Designing a minibinder against GrpE

The target is GrpE from Acidobacteriota, a nucleotide exchange factor for the chaperone DnaK. The site is a largely hydrophobic, helical surface bordered by strands and charged side chains. All structures and binding outcomes here come from computer prediction rather than measurement.

Target sequence: MRRKSWDEITVNEEQNKEQNVEPSRETAAAVADEPQAEAIVPVEASNASEELERVKAERDALADRVARLQAEFENARKREARERNDFREFAVAGAVDQFLPVLDNFQLALKSTGSAEQLRTGVELIVKQMEEVLRSLNVQPVETVGTVFDPRVHEALEMVERPDLPDHQVFEEVRRGYKIKERLLRPALVRVVDNPQQKEA

The starting binder, 76 residues with two helices: DDDDDEIDDIIARAINYLIEVAVLLLGLIFAKFFLDDPDLSPEQRRELRRKIRETRRALREWRRRFARFLREVDDD

In silico complex, binder last:
Amino acid sequence: MRRKSWDEITVNEEQNKEQNVEPSRETAAAVADEPQAEAIVPVEASNASEELERVKAERDALADRVARLQAEFENARKREARERNDFREFAVAGAVDQFLPVLDNFQLALKSTGSAEQLRTGVELIVKQMEEVLRSLNVQPVETVGTVFDPRVHEALEMVERPDLPDHQVFEEVRRGYKIKERLLRPALVRVVDNPQQKEA
Amino acid sequence: DDDDDEIDDIIARAINYLIEVAVLLLGLIFAKFFLDDPDLSPEQRRELRRKIRETRRALREWRRRFARFLREVDDD
């Protein structure tokens, strides 16, 4: 331990306590009854015994307070852990709930038959519905065409020679990427300009 | 804070699972619709049936992975 332990203090108190002679005779009843001659206890020994008992009482009170604080801290930690788990479950359920109408519409489309026009219209509606759900969940598309290739958010499918465009510019989005706040959900799949003649002279 | 980052990660993973299943279902819709085309060649028909089988297998695996993910969210 970095400091003296309460156990050392306790041991010392026990040694001092062993030297204390308790006048435990209850025949000190002065009535039937011994006179105060029973109270002949050396003043110095009595003071040392009182100080020892006071220190022990303080040590025990502090130990009890430490034990209570430790229990309270542990209970607070356990409650906080349960609350975090409940919040995680609630957040996941919220995201799922917003997607359920989209999944329902997919299932209806799988059971349906119709013309190519009806299919295209139905898929466009489902795509719009999906985009609205993603937006409500703070999911945004990754910016692609016209930006500089950024491996943090882009994945290059291929490099294509385009002497008419800036080197390392994204010129085509093959697959859309998404992010939520600062977290990447998936990178955008892109084609990137290879124009080595544009290098700084 | 680490706890907020963990919650954001769990939410992001859930959204990714939901996007994945939507993409798989869309692919299944297209494959089933085109399979009904009377002008389809036998070779194109075999390719579409293969795509349907692959997509159905991916959906079964997706269900297992998503169920496991949901249990992991509950267990902590």

Each design edits the baseline, the best design so far. Residue labels such as R88 belong to the target unless marked as the binder's.

Problem. Design 1 changes D to E at position 8, I to Y at 15 and F to D at 33. The aspartate pairs with K181, the isoleucine rests on L137 and V139, and the phenylalanine on S115, A116 and L119. What follows?

Solution. The combination is predicted to be deleterious, and the baseline stays. No reliable pose emerges. Polar groups entering hydrophobic contacts may be responsible, but the edits cannot be separated.

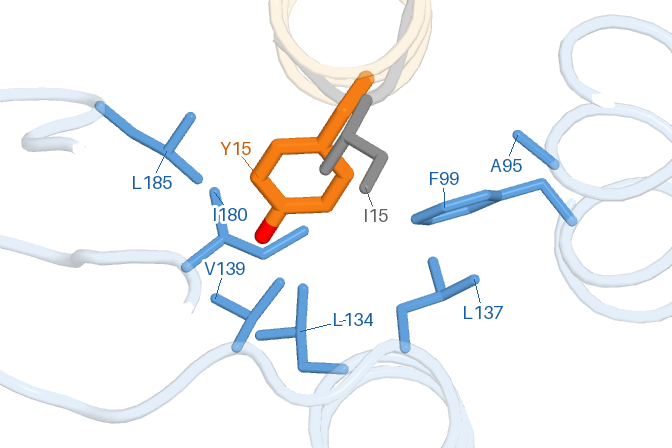
I to Y at position 15 near L137 and V139, with the old side chain gray, the new one orange and target residues blue. These views use one predicted model apiece and draw its polar contacts as dashes; the text follows the consensus of the predictions, so the two can differ.

Problem. Design 2 changes I to E at position 7, where the isoleucine lies against F87 and R88. How does it fare?

Solution. It is a predicted loss and is discarded. The binder cannot be placed with confidence. Despite the nearby arginine, this position probably needs a nonpolar side chain against F87.

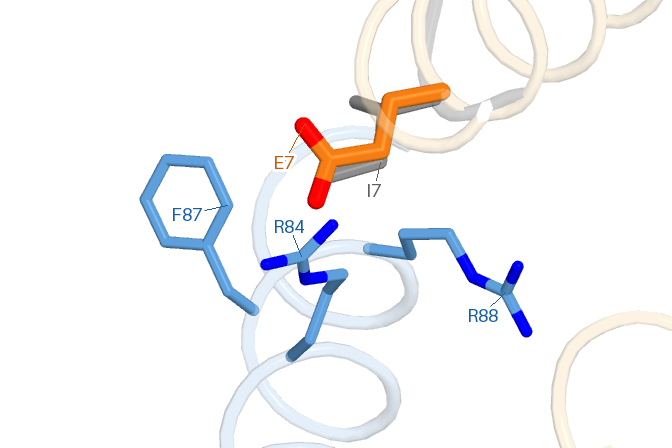
I to E at position 7, with R84, F87 and R88.

Problem. Design 3 changes L to F at position 18 and D to A at 74. The leucine contacts V96 and F99; the aspartate sits by E89 and hydrogen-bonds through its backbone to N85. What is the effect?

Solution. The pair is predicted to be beneficial and becomes the baseline. Phenylalanine keeps both partners, while alanine only grazes the target. Fuller packing, relief of repulsion from E89, or both could explain it.

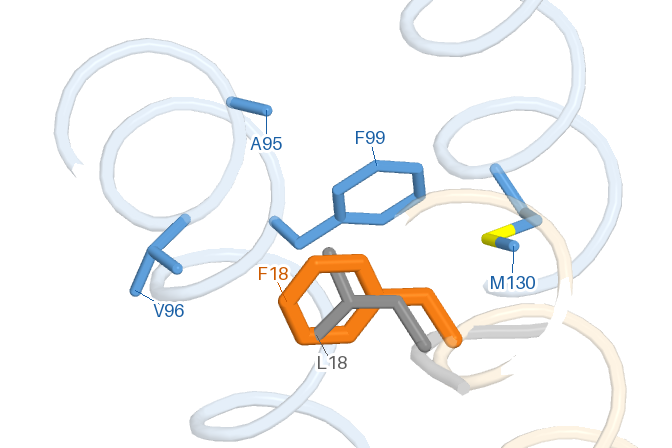
L to F at position 18, with V96 and F99.

Problem. Design 4 changes N to L at position 16, F to H at 33 and D to S at 76. The asparagine hydrogen-bonds to the L185 backbone, the phenylalanine contacts S115, A116 and L119, and the aspartate brushes R88. What happens?

Solution. A predicted gain carries all three forward. Leucine packs against L185 and R186, histidine retains A116 and L119, and serine hydrogen-bonds to R88. Binder I15, F18 and A22 also reach F99, L103 and M130, respectively, suggesting that the helix seats better.

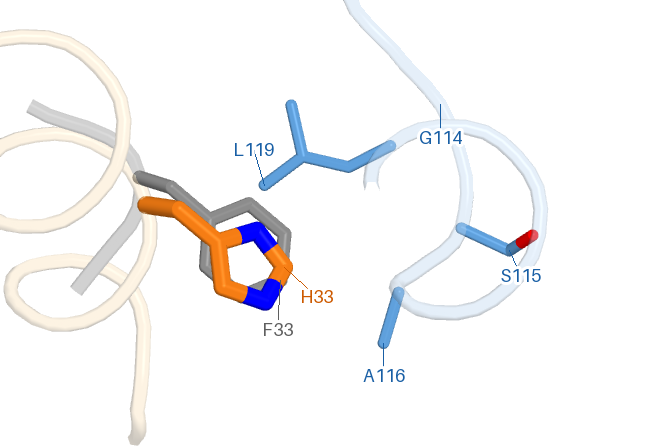
F to H at position 33, with A116 and L119.

Problem. Design 5 changes L to F at position 28, E to R at 72 and S to D at 76. The leucine contacts L110, the glutamate skims R88, and the serine hydrogen-bonds to R88. How does it compare?

Solution. The predicted loss is large, so the baseline holds. Phenylalanine still meets L110, but arginine finds no lasting partner, the hydrogen bond disappears, and binder I29 leaves A109. Crowding at 28 or added positive charge near R88 may contribute.

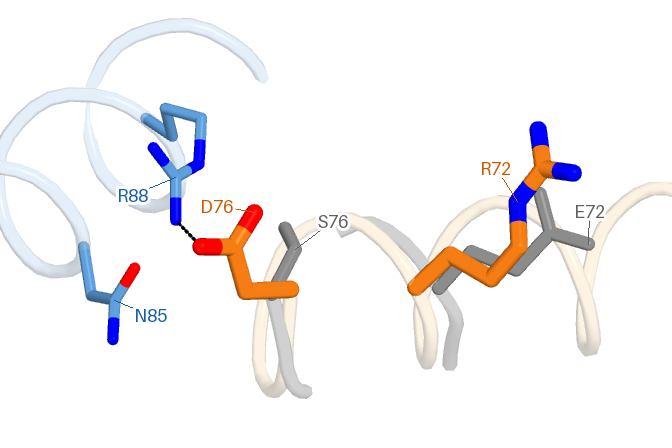
S to D at position 76 and E to R at 72, with N85 and R88.

Problem. Design 6 changes D to Y at position 8, whose backbone now hydrogen-bonds to R183. What results?

Solution. The edit is predicted to be neutral and is not kept. Tyrosine hydrogen-bonds to K181 and lies against R183, while binder D9 loses its salt bridge to R183. These changes may cancel.

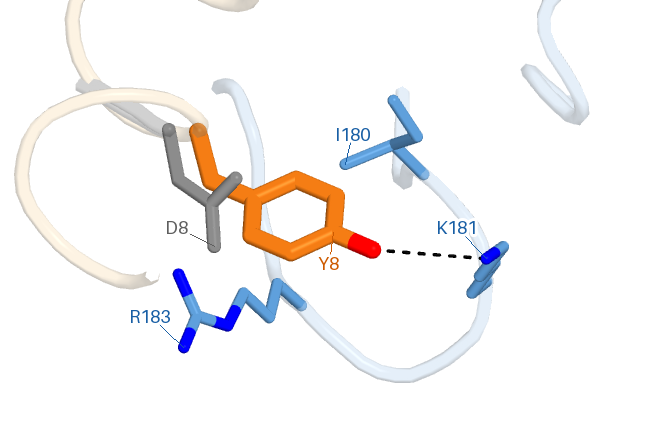
D to Y at position 8, with K181 and R183.

Problem. Design 7 changes F to W at position 18, V to I at 21 and V to I at 73. The phenylalanine contacts V96, F99 and L103, valine 21 grazes L103, and valine 73 meets R88, E89 and V92. What follows?

Solution. The set is predicted to be strongly deleterious and is dropped. No dependable pose is found. Every edit adds bulk, so overpacking is plausible, though the culprit is unknown.

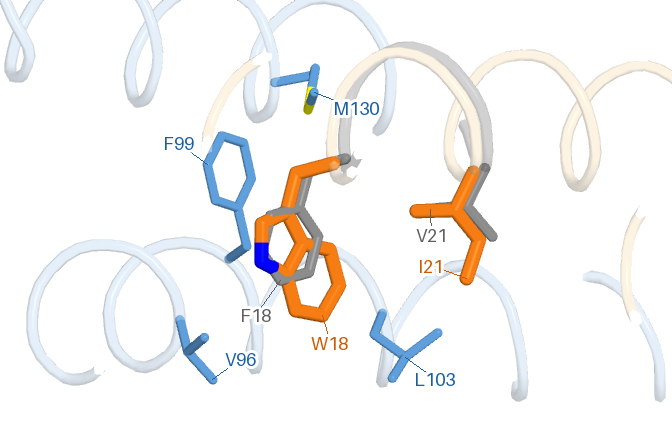
F to W at position 18 and V to I at 21, with V96, F99 and L103.

Problem. Design 8 changes D to R at position 36, where the aspartate has no stable target contact. Does it matter?

Solution. This edit is predicted to be beneficial and joins the baseline. Arginine rests on T113 and hydrogen-bonds to the backbone of T113 and G114. Its length and donor groups probably let it engage loop carbonyls that aspartate cannot.

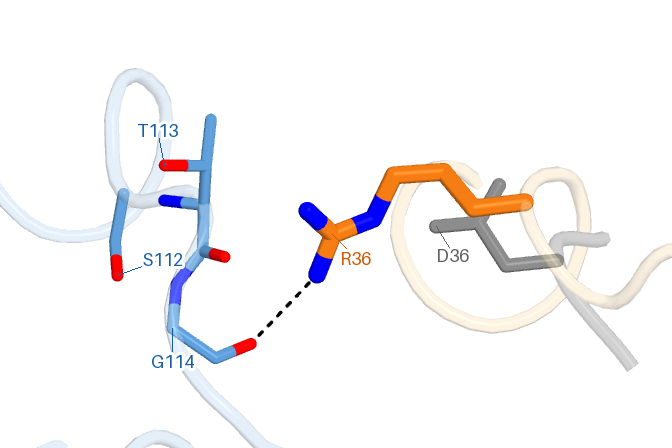
D to R at position 36, with T113 and G114.

Problem. Design 9 changes I to E at position 10, A to E at 12 and V to E at 23. The isoleucine contacts R88 and V92, the alanine brushes R183 and L185, and the valine has no steady partner. What is the outcome?

Solution. Together they give a predicted gain and are retained. The glutamates form salt bridges with R88, R183 and R186, respectively, and binder E12 also packs against I180 and L185. Matching the site's positive border is the likely reason.

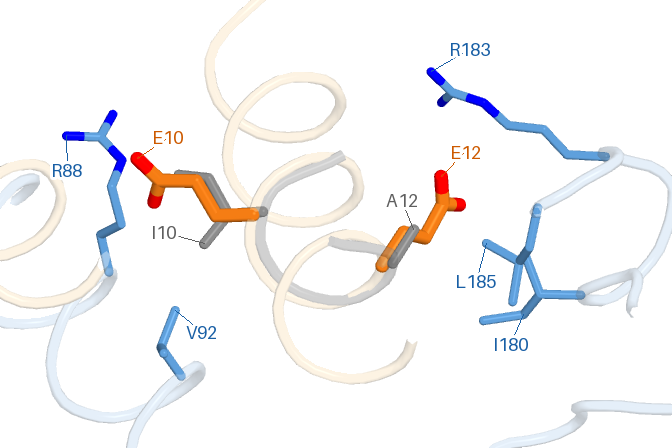
A to E at position 12 and I to E at 10, with R88, R183 and L185.

Problem. Design 10 changes K to M at position 32, where the lysine only grazes L110. What happens?

Solution. The prediction is neutral, leaving the baseline in place. Methionine is equally peripheral, apparently burying little, and binder R36 loses its hydrogen bond to T113.

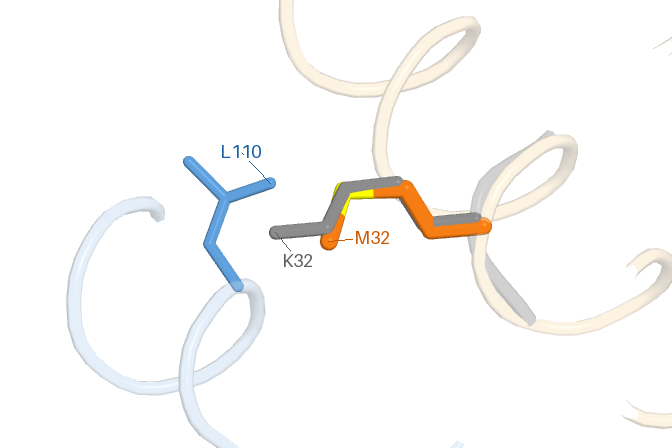
K to M at position 32, with L110.

Problem. Design 11 changes E to V at position 23, L to F at 26 and L to F at 28. The glutamate pairs with R186, leucine 26 contacts F106 and V127, and leucine 28 contacts L110. How does it fare?

Solution. A large predicted loss rules it out. The ring at 26 adds V123 and I126 and the ring at 28 keeps L110, but the R186 salt bridge and binder R36's bond to T113 vanish. Those losses, or crowding by the rings, may outweigh the extra contact.

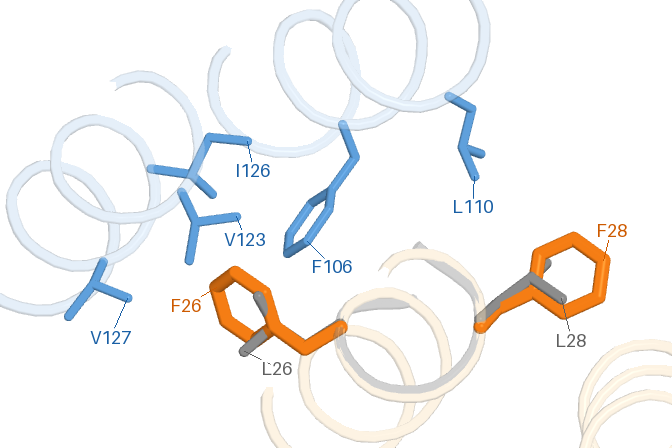
L to F at positions 26 and 28, with F106, L110, V123 and V127.

Problem. Design 12 changes E to L at position 6, A to N at 22 and L to W at 28. The glutamate pairs with R88, the alanine contacts F106 and M130, and the leucine contacts L110. What is the effect?

Solution. The edits are predicted to be deleterious and are set aside. All keep their neighbours, but the salt bridge gives way to simple packing. That change, a polar amide among hydrophobic residues, or tryptophan's bulk could each cost something.

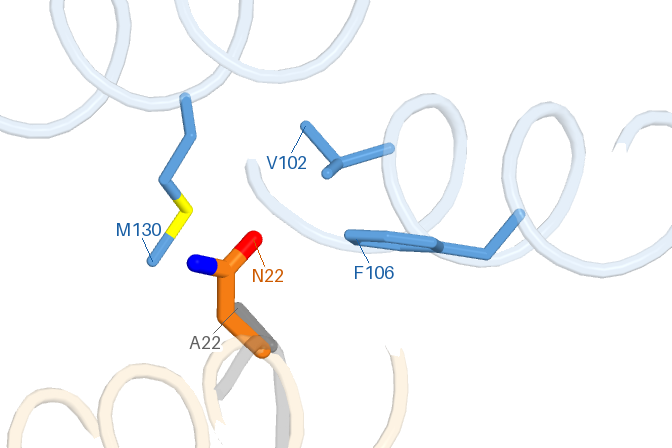
A to N at position 22, with F106 and M130.

Problem. Design 13 changes I to V at position 7 and E to D at 10. The isoleucine contacts F87 and R88, and the glutamate pairs with R88. What results?

Solution. The pair is predicted to be neutral, and the baseline stands. Valine keeps both contacts; aspartate keeps the salt bridge and touches V92. Chemistry seems to matter more than length here.

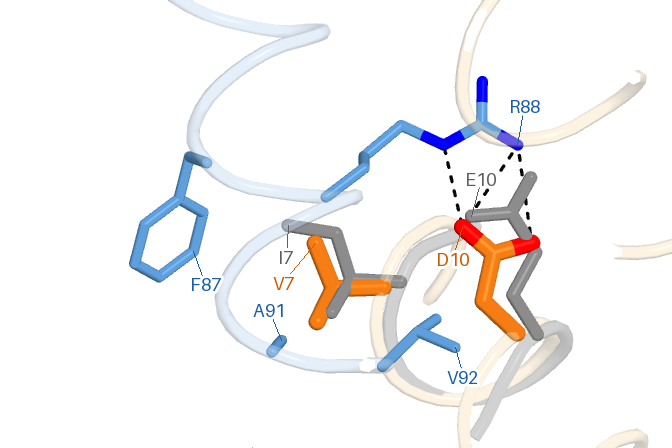
I to V at position 7 and E to D at 10, with F87, R88 and V92.

Problem. Design 14 changes D to E at position 8 and A to V at 14. Neither old residue now holds a steady target contact. What follows?

Solution. The result is a predicted gain and a new baseline. Glutamate forms a salt bridge with R183, and valine packs against A95, V96 and F99. Both plausibly span gaps that shorter side chains leave open.

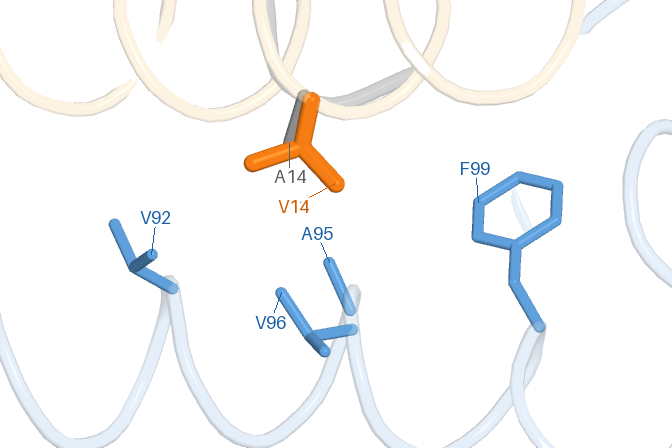
A to V at position 14, with A95, V96 and F99.

Problem. Design 15 changes R to E at position 56 and A to G at 67, second-helix positions without lasting target contacts. What happens?

Solution. These edits are predicted to be neutral and are not adopted. Neither new residue engages the target, which probably explains the result.

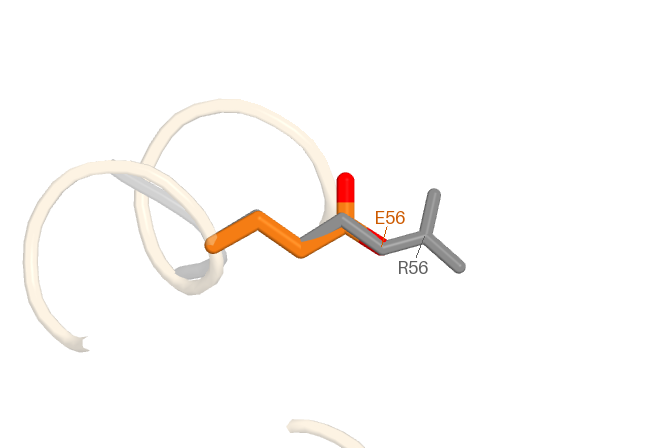
R to E at position 56, with no target residue close enough to draw.

Problem. Design 16 changes I to H at position 15, L to M at 25 and F to L at 30. The isoleucine contacts F99, L137 and V139, the leucine F106, and the phenylalanine L119 and V123. How does it compare?

Solution. It is a predicted loss, so the baseline remains. Histidine keeps the same neighbours and methionine adds L103 and Q107, but leucine 30 loses touch with the target. That gap, or a polar ring in a hydrophobic patch, may be the cause.

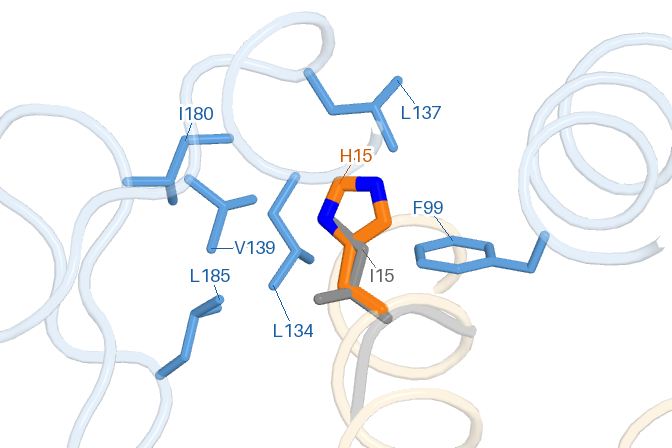
I to H at position 15, with F99, L137 and V139.

Problem. Design 17 changes D to P at position 3, A to G at 67 and L to F at 70. The aspartate pairs with R84, the alanine has no stable partner, and the leucine brushes V92. What is the outcome?

Solution. The prediction is neutral, and the edits are left out. Proline touches R84 without a salt bridge, glycine stays unengaged, and phenylalanine packs against V92. New packing may offset the lost charge pair.

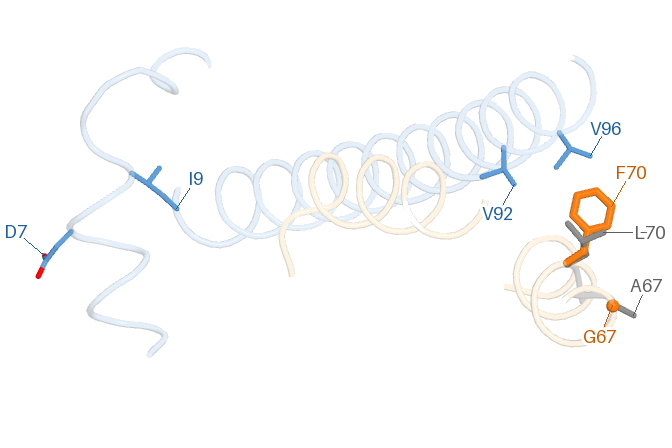
L to F at position 70 and A to G at 67, with target residues including V92 and V96.

The best overall is design 14, a large predicted gain over the start with a confidently modelled interface.

Its sequence: DDDDDEIEDEIERVILYFIEVAELLLGLIFAKHFLRDPDLSPEQRRELRRKIRETRRALREWRRRFARFLREVADS

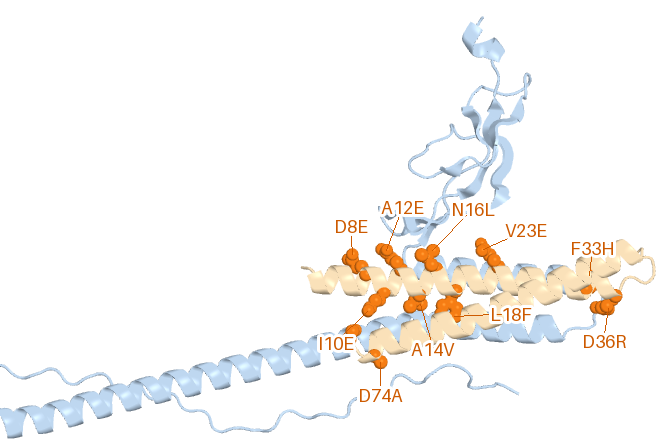
The final complex, with the target pale blue, the binder pale orange and side chains that differ from the start as orange spheres.

The predictions favor a first helix that lays nonpolar side chains along the target: isoleucine or valine at binder position 7 against F87, then binder I11, V14, I15, L16, F18 and I19 over the surface formed by V92, V96, F99, L134, L137 and L185. Binder A22, L25, L26, L28, I29, F30 and H33 continue across F106, L110, L119 and V123.

At the border, they favor acidic residues at positions 6 and 10 facing R88, at 8 and 12 facing R183, and at 23 facing R186. Arginine at 36 suits the backbone of T113 and G114, and serine at 76 hydrogen-bonds to R88.

They disfavor glutamate at 7. Polar rings at 15, tryptophan at 18, asparagine at 22, aromatics at 26 or 28, leucine at 30 and aspartate at 33 also warrant caution, although each appears only alongside other edits in designs with predicted losses.